Q: The target is an archaeal nicotinamide-nucleotide adenylyltransferase.

Target sequence: MSVALLPGRFQPFHRGHLAIAQTAVTDGHELLVMIGSAQEAATWENPFSAGERREMVAAGMAATGLSPRAIVAVEDIDDYDRWVAHVVARLGPFDCVYSANALVQRLFGTAGYPVIAPELQNRREWEGGAIRQALAVAGAWETALQPEVAALVLRYGGPERLRSLAPG

Starting minibinder: MSPDLREARRLYRRLLRQARRPKTRRKLRRDYDWLVGGNGAGDAPVLQHFEDAANFNIDDVATGFY

A: All structures and binding outcomes discussed here are computed rather than measured.

Q: What do Gly42→Pro and Pro45→Leu do to the starting binder?

A: They bring a large predicted gain, and this mutant becomes the running best. Pro45, in the binder's third helix, only grazes target Ala102, whereas leucine rests against both Ala102 and Arg106. Binder loop position 42 just brushes Arg106 either way. The added nonpolar contact plausibly helps, though neither replacement is tested alone.

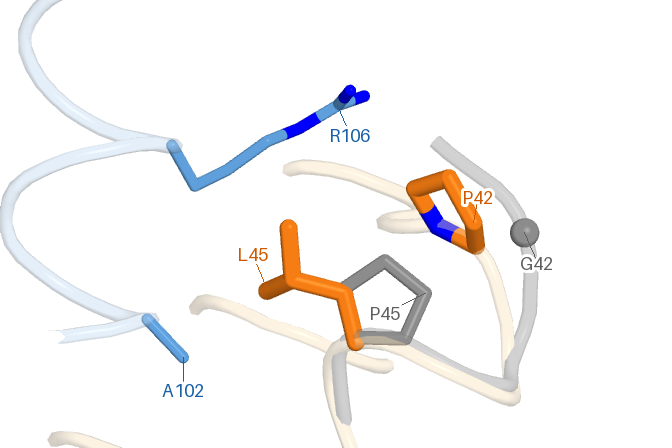
Pro45→Leu and Gly42→Pro near target Ala102 and Arg106, with the old binder overlaid on the new pose, old side chains gray, new ones orange and target residues blue. Only one of the repeated predictions is pictured each time, with dashes for its possible hydrogen bonds; the discussion ignores those that don't recur across predictions.

Q: On that background, how do Lys27→Arg and Trp34→Tyr fare?

A: Predicted binding is essentially unchanged, so neither is kept. In the binder's second helix, Arg27 loses lysine's hydrogen bond to target Tyr80. Tyr34 gives up tryptophan's bond to target Asp81 but still covers Tyr80, Leu103, Arg106 and Leu107, suggesting that another aromatic ring can serve this patch.

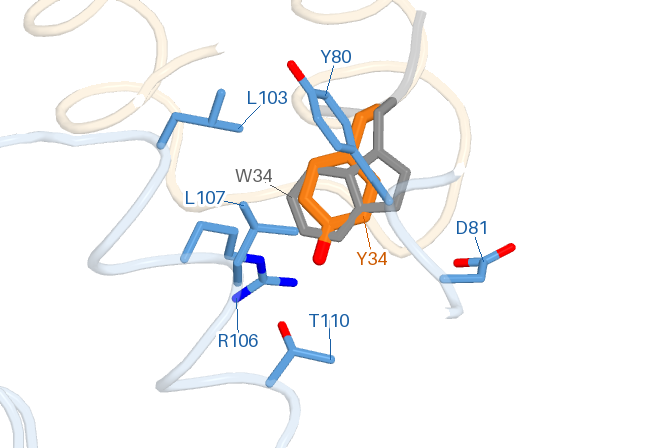
Trp34→Tyr among target Tyr80, Asp81, Leu103, Arg106 and Leu107.

Q: What about Phe56→Gly with Tyr66→Ile?

A: The mutant ranks about level, and the running best stands. Both are binder loop positions. Glycine loses Phe56's packing against target Arg123 and Glu127, while isoleucine trades Tyr66's contacts with target Ser37 and Asp76 for a glancing one with His17. The binder shifts, and new hydrogen bonds elsewhere may compensate.

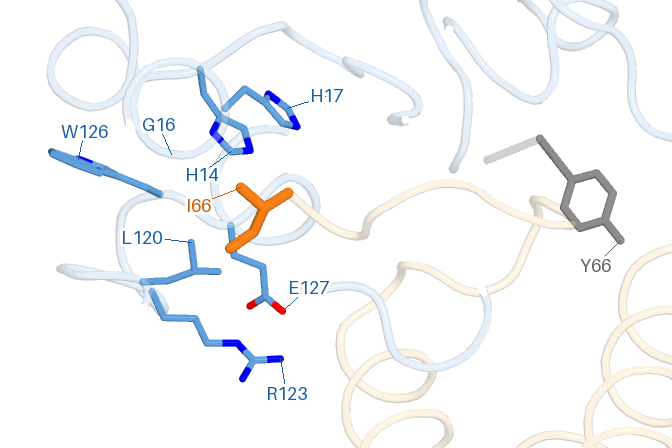
Tyr66→Ile near target His17, Leu120 and Arg123, with the old binder overlaid on the new pose.

Q: And Arg20→Trp with Trp34→Arg?

A: That pair comes out far behind. In the running best, loop residue Arg20 lies against target Pro167, and Trp34 covers the patch around target Leu103. The mutant cannot be placed reliably, so its contacts are unknown. A positive charge may suit those leucines and the neighboring target Arg106 poorly.

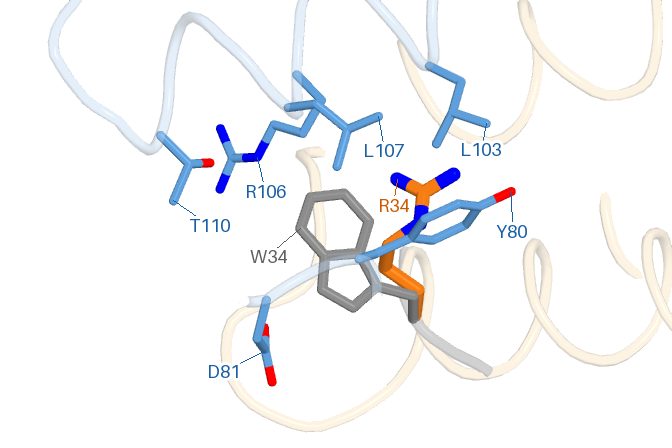
Trp34→Arg overlaid on the earlier pose, beside target Tyr80, Leu103, Arg106 and Leu107.

Q: How does Phe56→Tyr with Ala62→Leu compare?

A: Predicted binding is improved, and both replacements join the running best. Their own contacts explain little: Tyr56 keeps target Arg123 but loses Glu127, and position 62, in the fourth helix, goes from skimming target Arg9 to skimming Leu103. The benefit may be indirect, as binder Asp60, Thr63 and Phe65 gain contacts with target Gly129, Arg9 and Pro7, respectively.

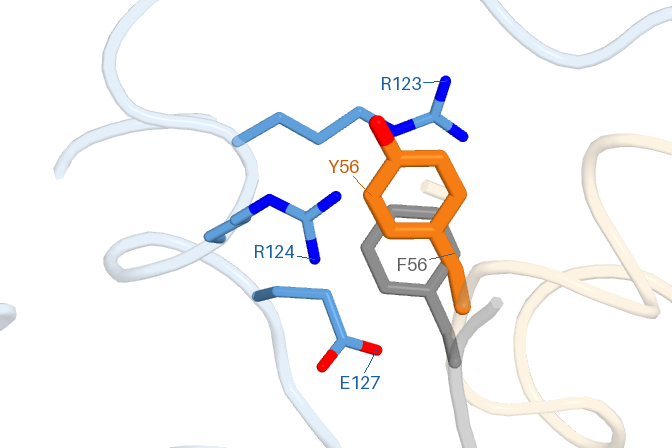
Phe56→Tyr beside target Arg123, Arg124 and Glu127.

Q: What happens with Asp31→Lys and Phe65→Tyr?

A: There is a large predicted loss. Binder Asp31 had hydrogen-bonded to target Tyr80, and binder Phe65 had nestled among target Pro7, Gly8, Arg9, Met34 and Gly36. No dependable pose emerges for the mutant. Either the charge reversal or an extra hydroxyl in a snug site could be responsible.

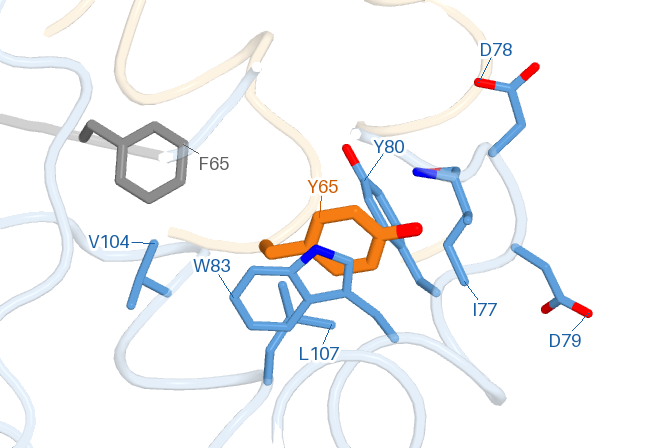
Phe65→Tyr overlaid on the earlier pose, near target Tyr80, Trp83 and Val104.

Q: Where do Trp34→Asp and Tyr66→Trp land?

A: Far behind the running best. There, binder Tyr66 meets target His17 and Arg123, and binder Trp34 bonds to target Asp81 while covering the nearby leucines. The mutant's placement is uncertain, but aspartate would remove a broad nonpolar surface and bring like charge toward Asp81. Trp66 may also contribute.

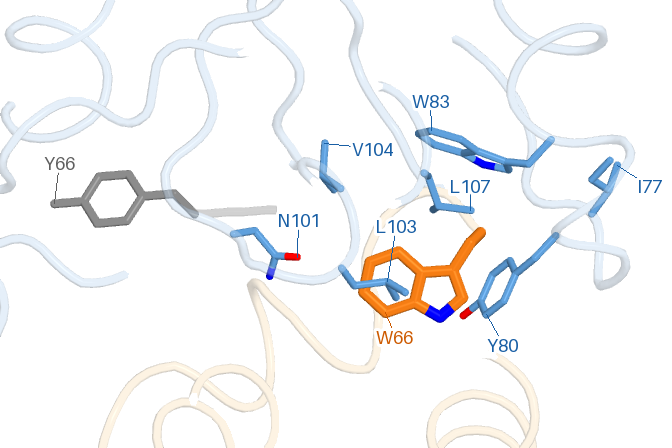
Tyr66→Trp overlaid on the earlier pose, near target Tyr80, Trp83 and Leu103.

Q: What of Arg30→Asp with Trp34→Val?

A: Predicted binding is greatly reduced. In the second helix, Asp30 still touches target Tyr80 but loses arginine's salt bridge to target Asp78, which it may now repel. Val34 reaches the same patch as tryptophan, without the bond to target Asp81, and the binder shifts. Its smaller surface could add to the cost.

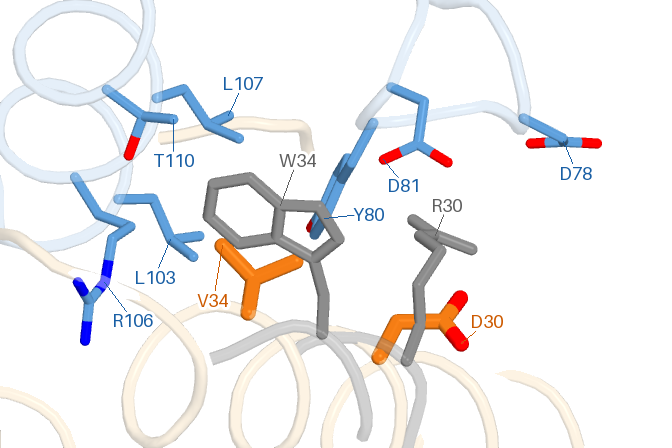
Trp34→Val and Arg30→Asp beside target Asp78, Tyr80, Asp81 and Leu103.

Q: How do Tyr56→Gly and Tyr66→Phe do?

A: This mutant ranks worse. Both binder tyrosines had leaned on target Arg123, and neither successor does. In a shifted pose, Gly56 makes a backbone hydrogen bond with target Gly129, while Phe66 loses the bond to target His17 and scarcely reaches target Glu45. Glycine at 56 was tolerated in an earlier pairing, so its effect may depend on context.

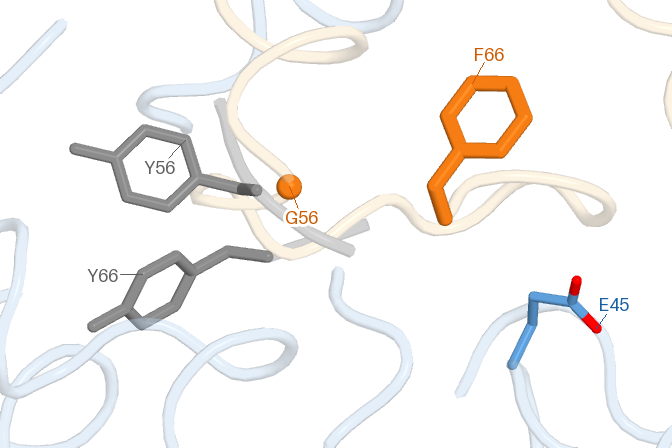
Tyr66→Phe and Tyr56→Gly with target Glu45, the old binder overlaid on the new pose.

Q: And Asp60→Trp together with Thr63→Tyr?

A: The predicted loss is large. From the fourth helix, Asp60 forms salt bridges with target Arg9 and Arg132 and bonds to the backbone of Gly129; tryptophan finds no lasting partner. Tyr63 exchanges threonine's hold on target Arg9 for a backbone bond to Ser37. This basic patch seems to prefer compact polar groups.

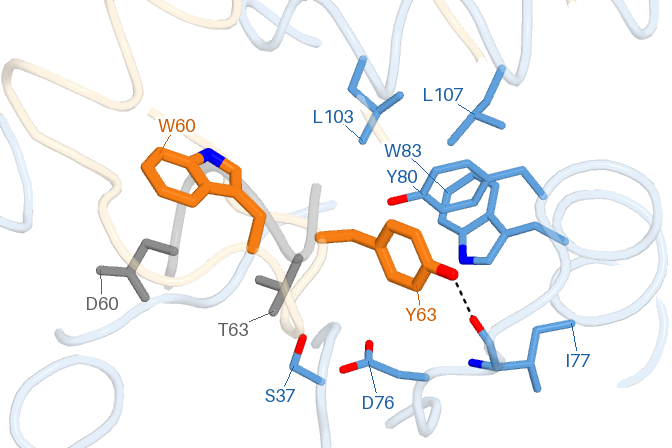
Asp60→Trp and Thr63→Tyr near target Ser37, Asp76 and Trp83, with the old binder overlaid on the new pose.

Q: What comes of Arg30→Tyr and Gly64→Tyr?

A: They come out behind in the prediction. Tyr30 stays against target Tyr80 and bonds to its backbone, but a neutral ring cannot replace the salt bridge to target Asp78. Binder loop position 64 makes only marginal contact before and after, so the lost charge pair is a plausible cause.

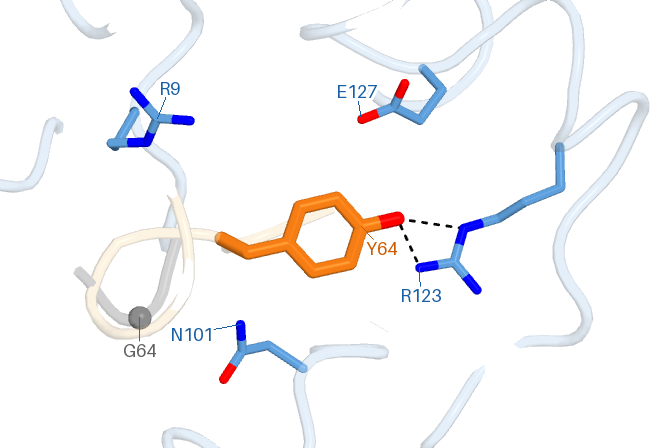
Gly64→Tyr near target Arg9 and Asn101, with the old binder overlaid on the new pose.

Q: How about Arg21→Lys with Asn39→Ser?

A: It is roughly a tie in the prediction, and neither is carried forward. In its loop, Lys21 preserves arginine's salt bridge to target Glu45. Ser39, ending the second helix, drops asparagine's hydrogen bond to target Thr110 but holds Arg106 through both backbone and side chain. Similar chemistry apparently does similar work.

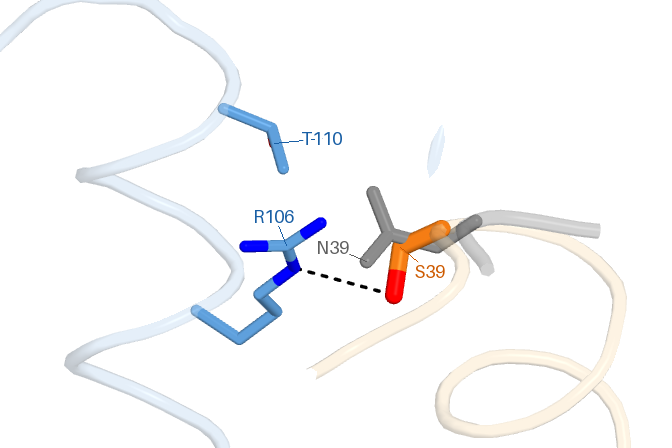
Asn39→Ser beside target Arg106 and Thr110.

Q: What do Tyr56→Gln and Thr63→Asp give?

A: A much worse ranking. Gln56 swaps packing against target Arg123 for a hydrogen bond to Glu127. Aspartate might seem a natural partner for target Arg9, yet Asp63 loses threonine's contacts there and ends up grazing the acidic target Asp76 as the binder shifts. Opposite charges need suitable geometry to pair.

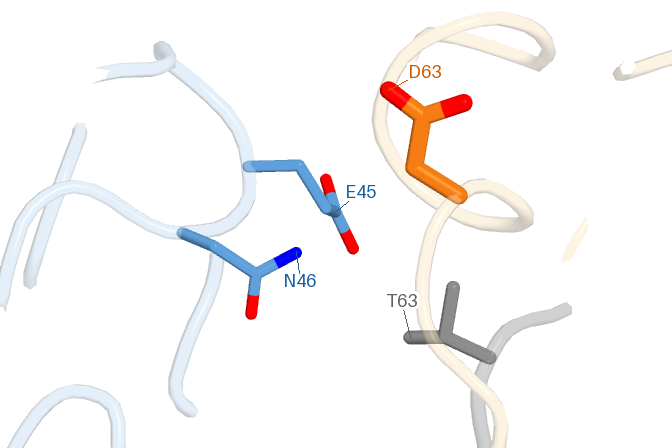
Thr63→Asp with target Glu45 and Asn46, the old binder overlaid on the new pose.

Q: And Lys23→Tyr with Phe65→Ala?

A: Predicted binding is reduced. Lys23, in the second helix, had a salt bridge to target Glu40, and tyrosine makes no stable contact. Ala65 only brushes target Arg9 and Asn101, giving up the ring's packing around target Pro7 and Met34. Either loss could matter.

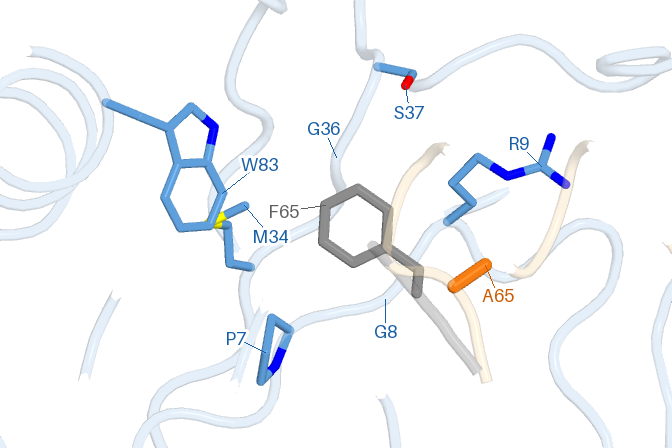
Phe65→Ala among target Pro7, Gly8, Arg9, Met34 and Gly36.

Q: How does Arg30→Gln with Leu45→Phe rank?

A: Below the running best. Gln30 keeps target Tyr80, but once more the salt bridge to Asp78 disappears. Phe45, although larger than leucine, merely skims target Ala102 and Gln105 instead of settling against Ala102 and Arg106. A flat ring may fit there less well than a branched chain.

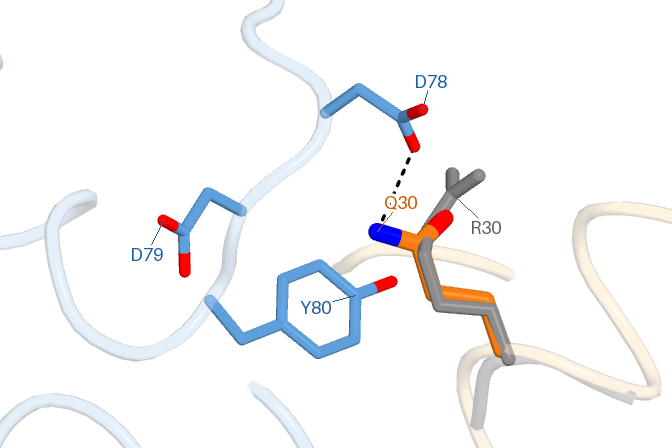
Arg30→Gln beside target Asp78, Asp79 and Tyr80.

Q: What about Arg21→His with Phe65→Tyr?

A: That is a predicted loss. Histidine, shorter and mostly uncharged, lets go of target Glu45. Tyr65 leaves the site around target Pro7 for Asp76, Trp83 and Val104, and binder Val61 and Tyr66 lose backbone hydrogen bonds to the target. Both the missing salt bridge and the rearranged tail may contribute.

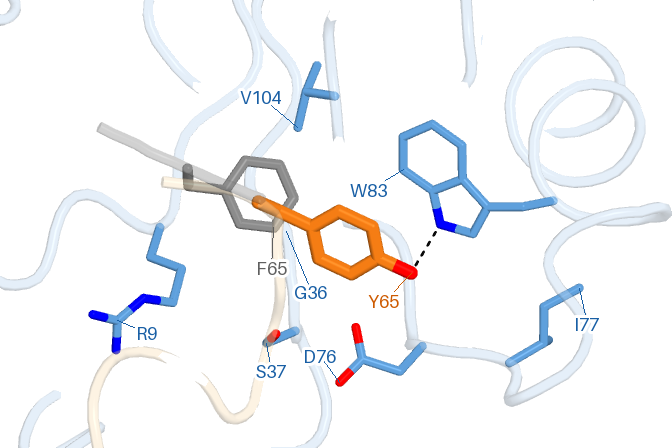
Phe65→Tyr near target Arg9, Asp76, Trp83 and Val104.

Q: What is the effect of His49→Phe and Val61→Pro?

A: The mutant falls far behind. In the third helix, Phe49 retains histidine's contact with target Leu103 and adds Ala102. Pro61, however, loses valine's backbone bond to target Asn101, and binder Phe65 slips off target Pro7 and Gly8. Proline lacks an amide hydrogen and restricts the backbone, so it may disturb the fourth helix.

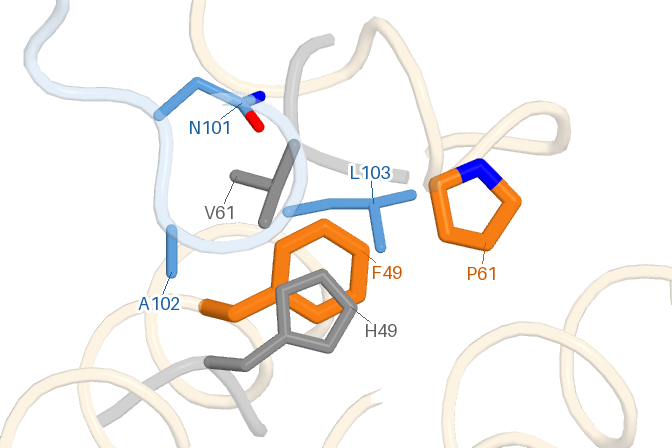
His49→Phe and Val61→Pro beside target Asn101, Ala102 and Leu103.

Q: And Lys23→Arg with Leu35→Glu?

A: Predicted binding is sharply reduced, with no trustworthy pose to inspect. Arginine could in principle preserve lysine's pairing with target Glu40. Suspicion falls more on Glu35, which puts a charge where the second helix had pressed a leucine against target Leu103 and Arg106, though the effects are not separated.

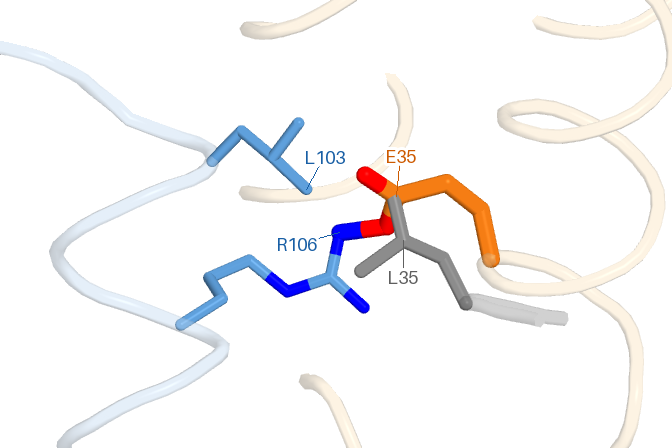
Leu35→Glu beside target Leu103 and Arg106.

Q: How do Asn39→Ser and Thr63→Ser fare?

A: They come out ahead in the prediction and enter the running best. Ser39 again gives up target Thr110 and bonds to Arg106 through backbone and side chain. Ser63 keeps threonine's hydrogen bond to target Arg9 without the packing. Binder Gly40 and Gln48 gain bonds to target Arg106 and Ala100, respectively. Ser39 was about neutral alongside Lys21, so the gain may come from Ser63 or from the combination.

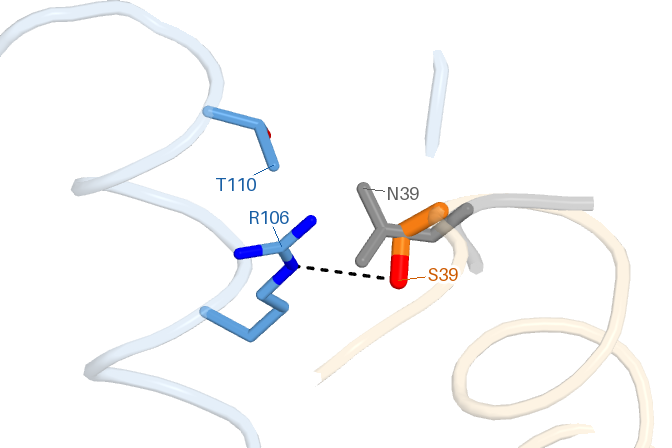
Asn39→Ser with target Arg106 and Thr110.

Q: Which design is best overall?

A: The one carrying Asn39→Ser, Gly42→Pro, Pro45→Leu, Phe56→Tyr, Ala62→Leu and Thr63→Ser. It ranks far better than the start, and its interface is predicted with confidence.

Its sequence: MSPDLREARRLYRRLLRQARRPKTRRKLRRDYDWLVGGSGAPDALVLQHFEDAANYNIDDVLSGFY

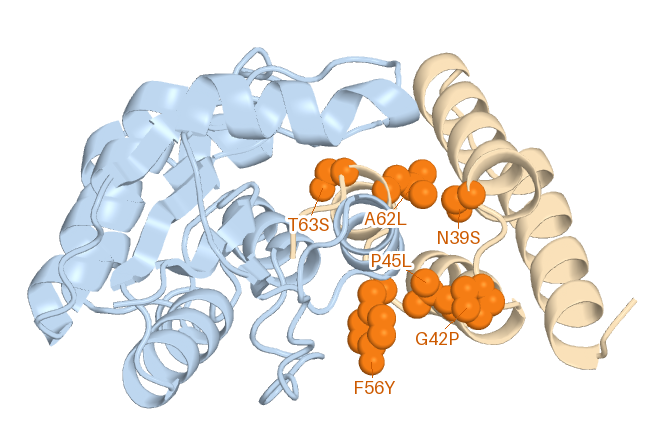
The whole final complex, with the target pale blue, the binder pale orange and side chains that differ from the start as orange spheres.

Q: What does this target want from a binder?

A: The predictions favor nonpolar cover for the surface formed by target Tyr80, Ala102, Leu103, Arg106 and Leu107: tryptophan or perhaps tyrosine at binder position 34, and leucines at 35 and 45. Around it they favor complementary charges, with binder Arg30 facing target Asp78, binder Lys23 facing target Glu40, arginine or lysine at binder position 21 facing target Glu45, and binder Asp60 engaging target Arg9 and Arg132.

Compact polar side chains suit binder positions 31, 39 and 63, which hydrogen-bond to target Tyr80, Arg106 and Arg9, respectively. The binder's loop aromatics are less clear-cut. Positions 56 and 66 tolerate replacement in one pairing, and although every mutant replacing Phe65 ranks worse, that residue is not among the final design's steady contacts.

The predictions disfavor charges at binder positions 34 and 35, removal of the salt bridges, bulky rings at 60 and 63, and proline at 61. Because the replacements all come in pairs, each preference is an inference, firmest at positions such as 30 and 34, where several mutants agree.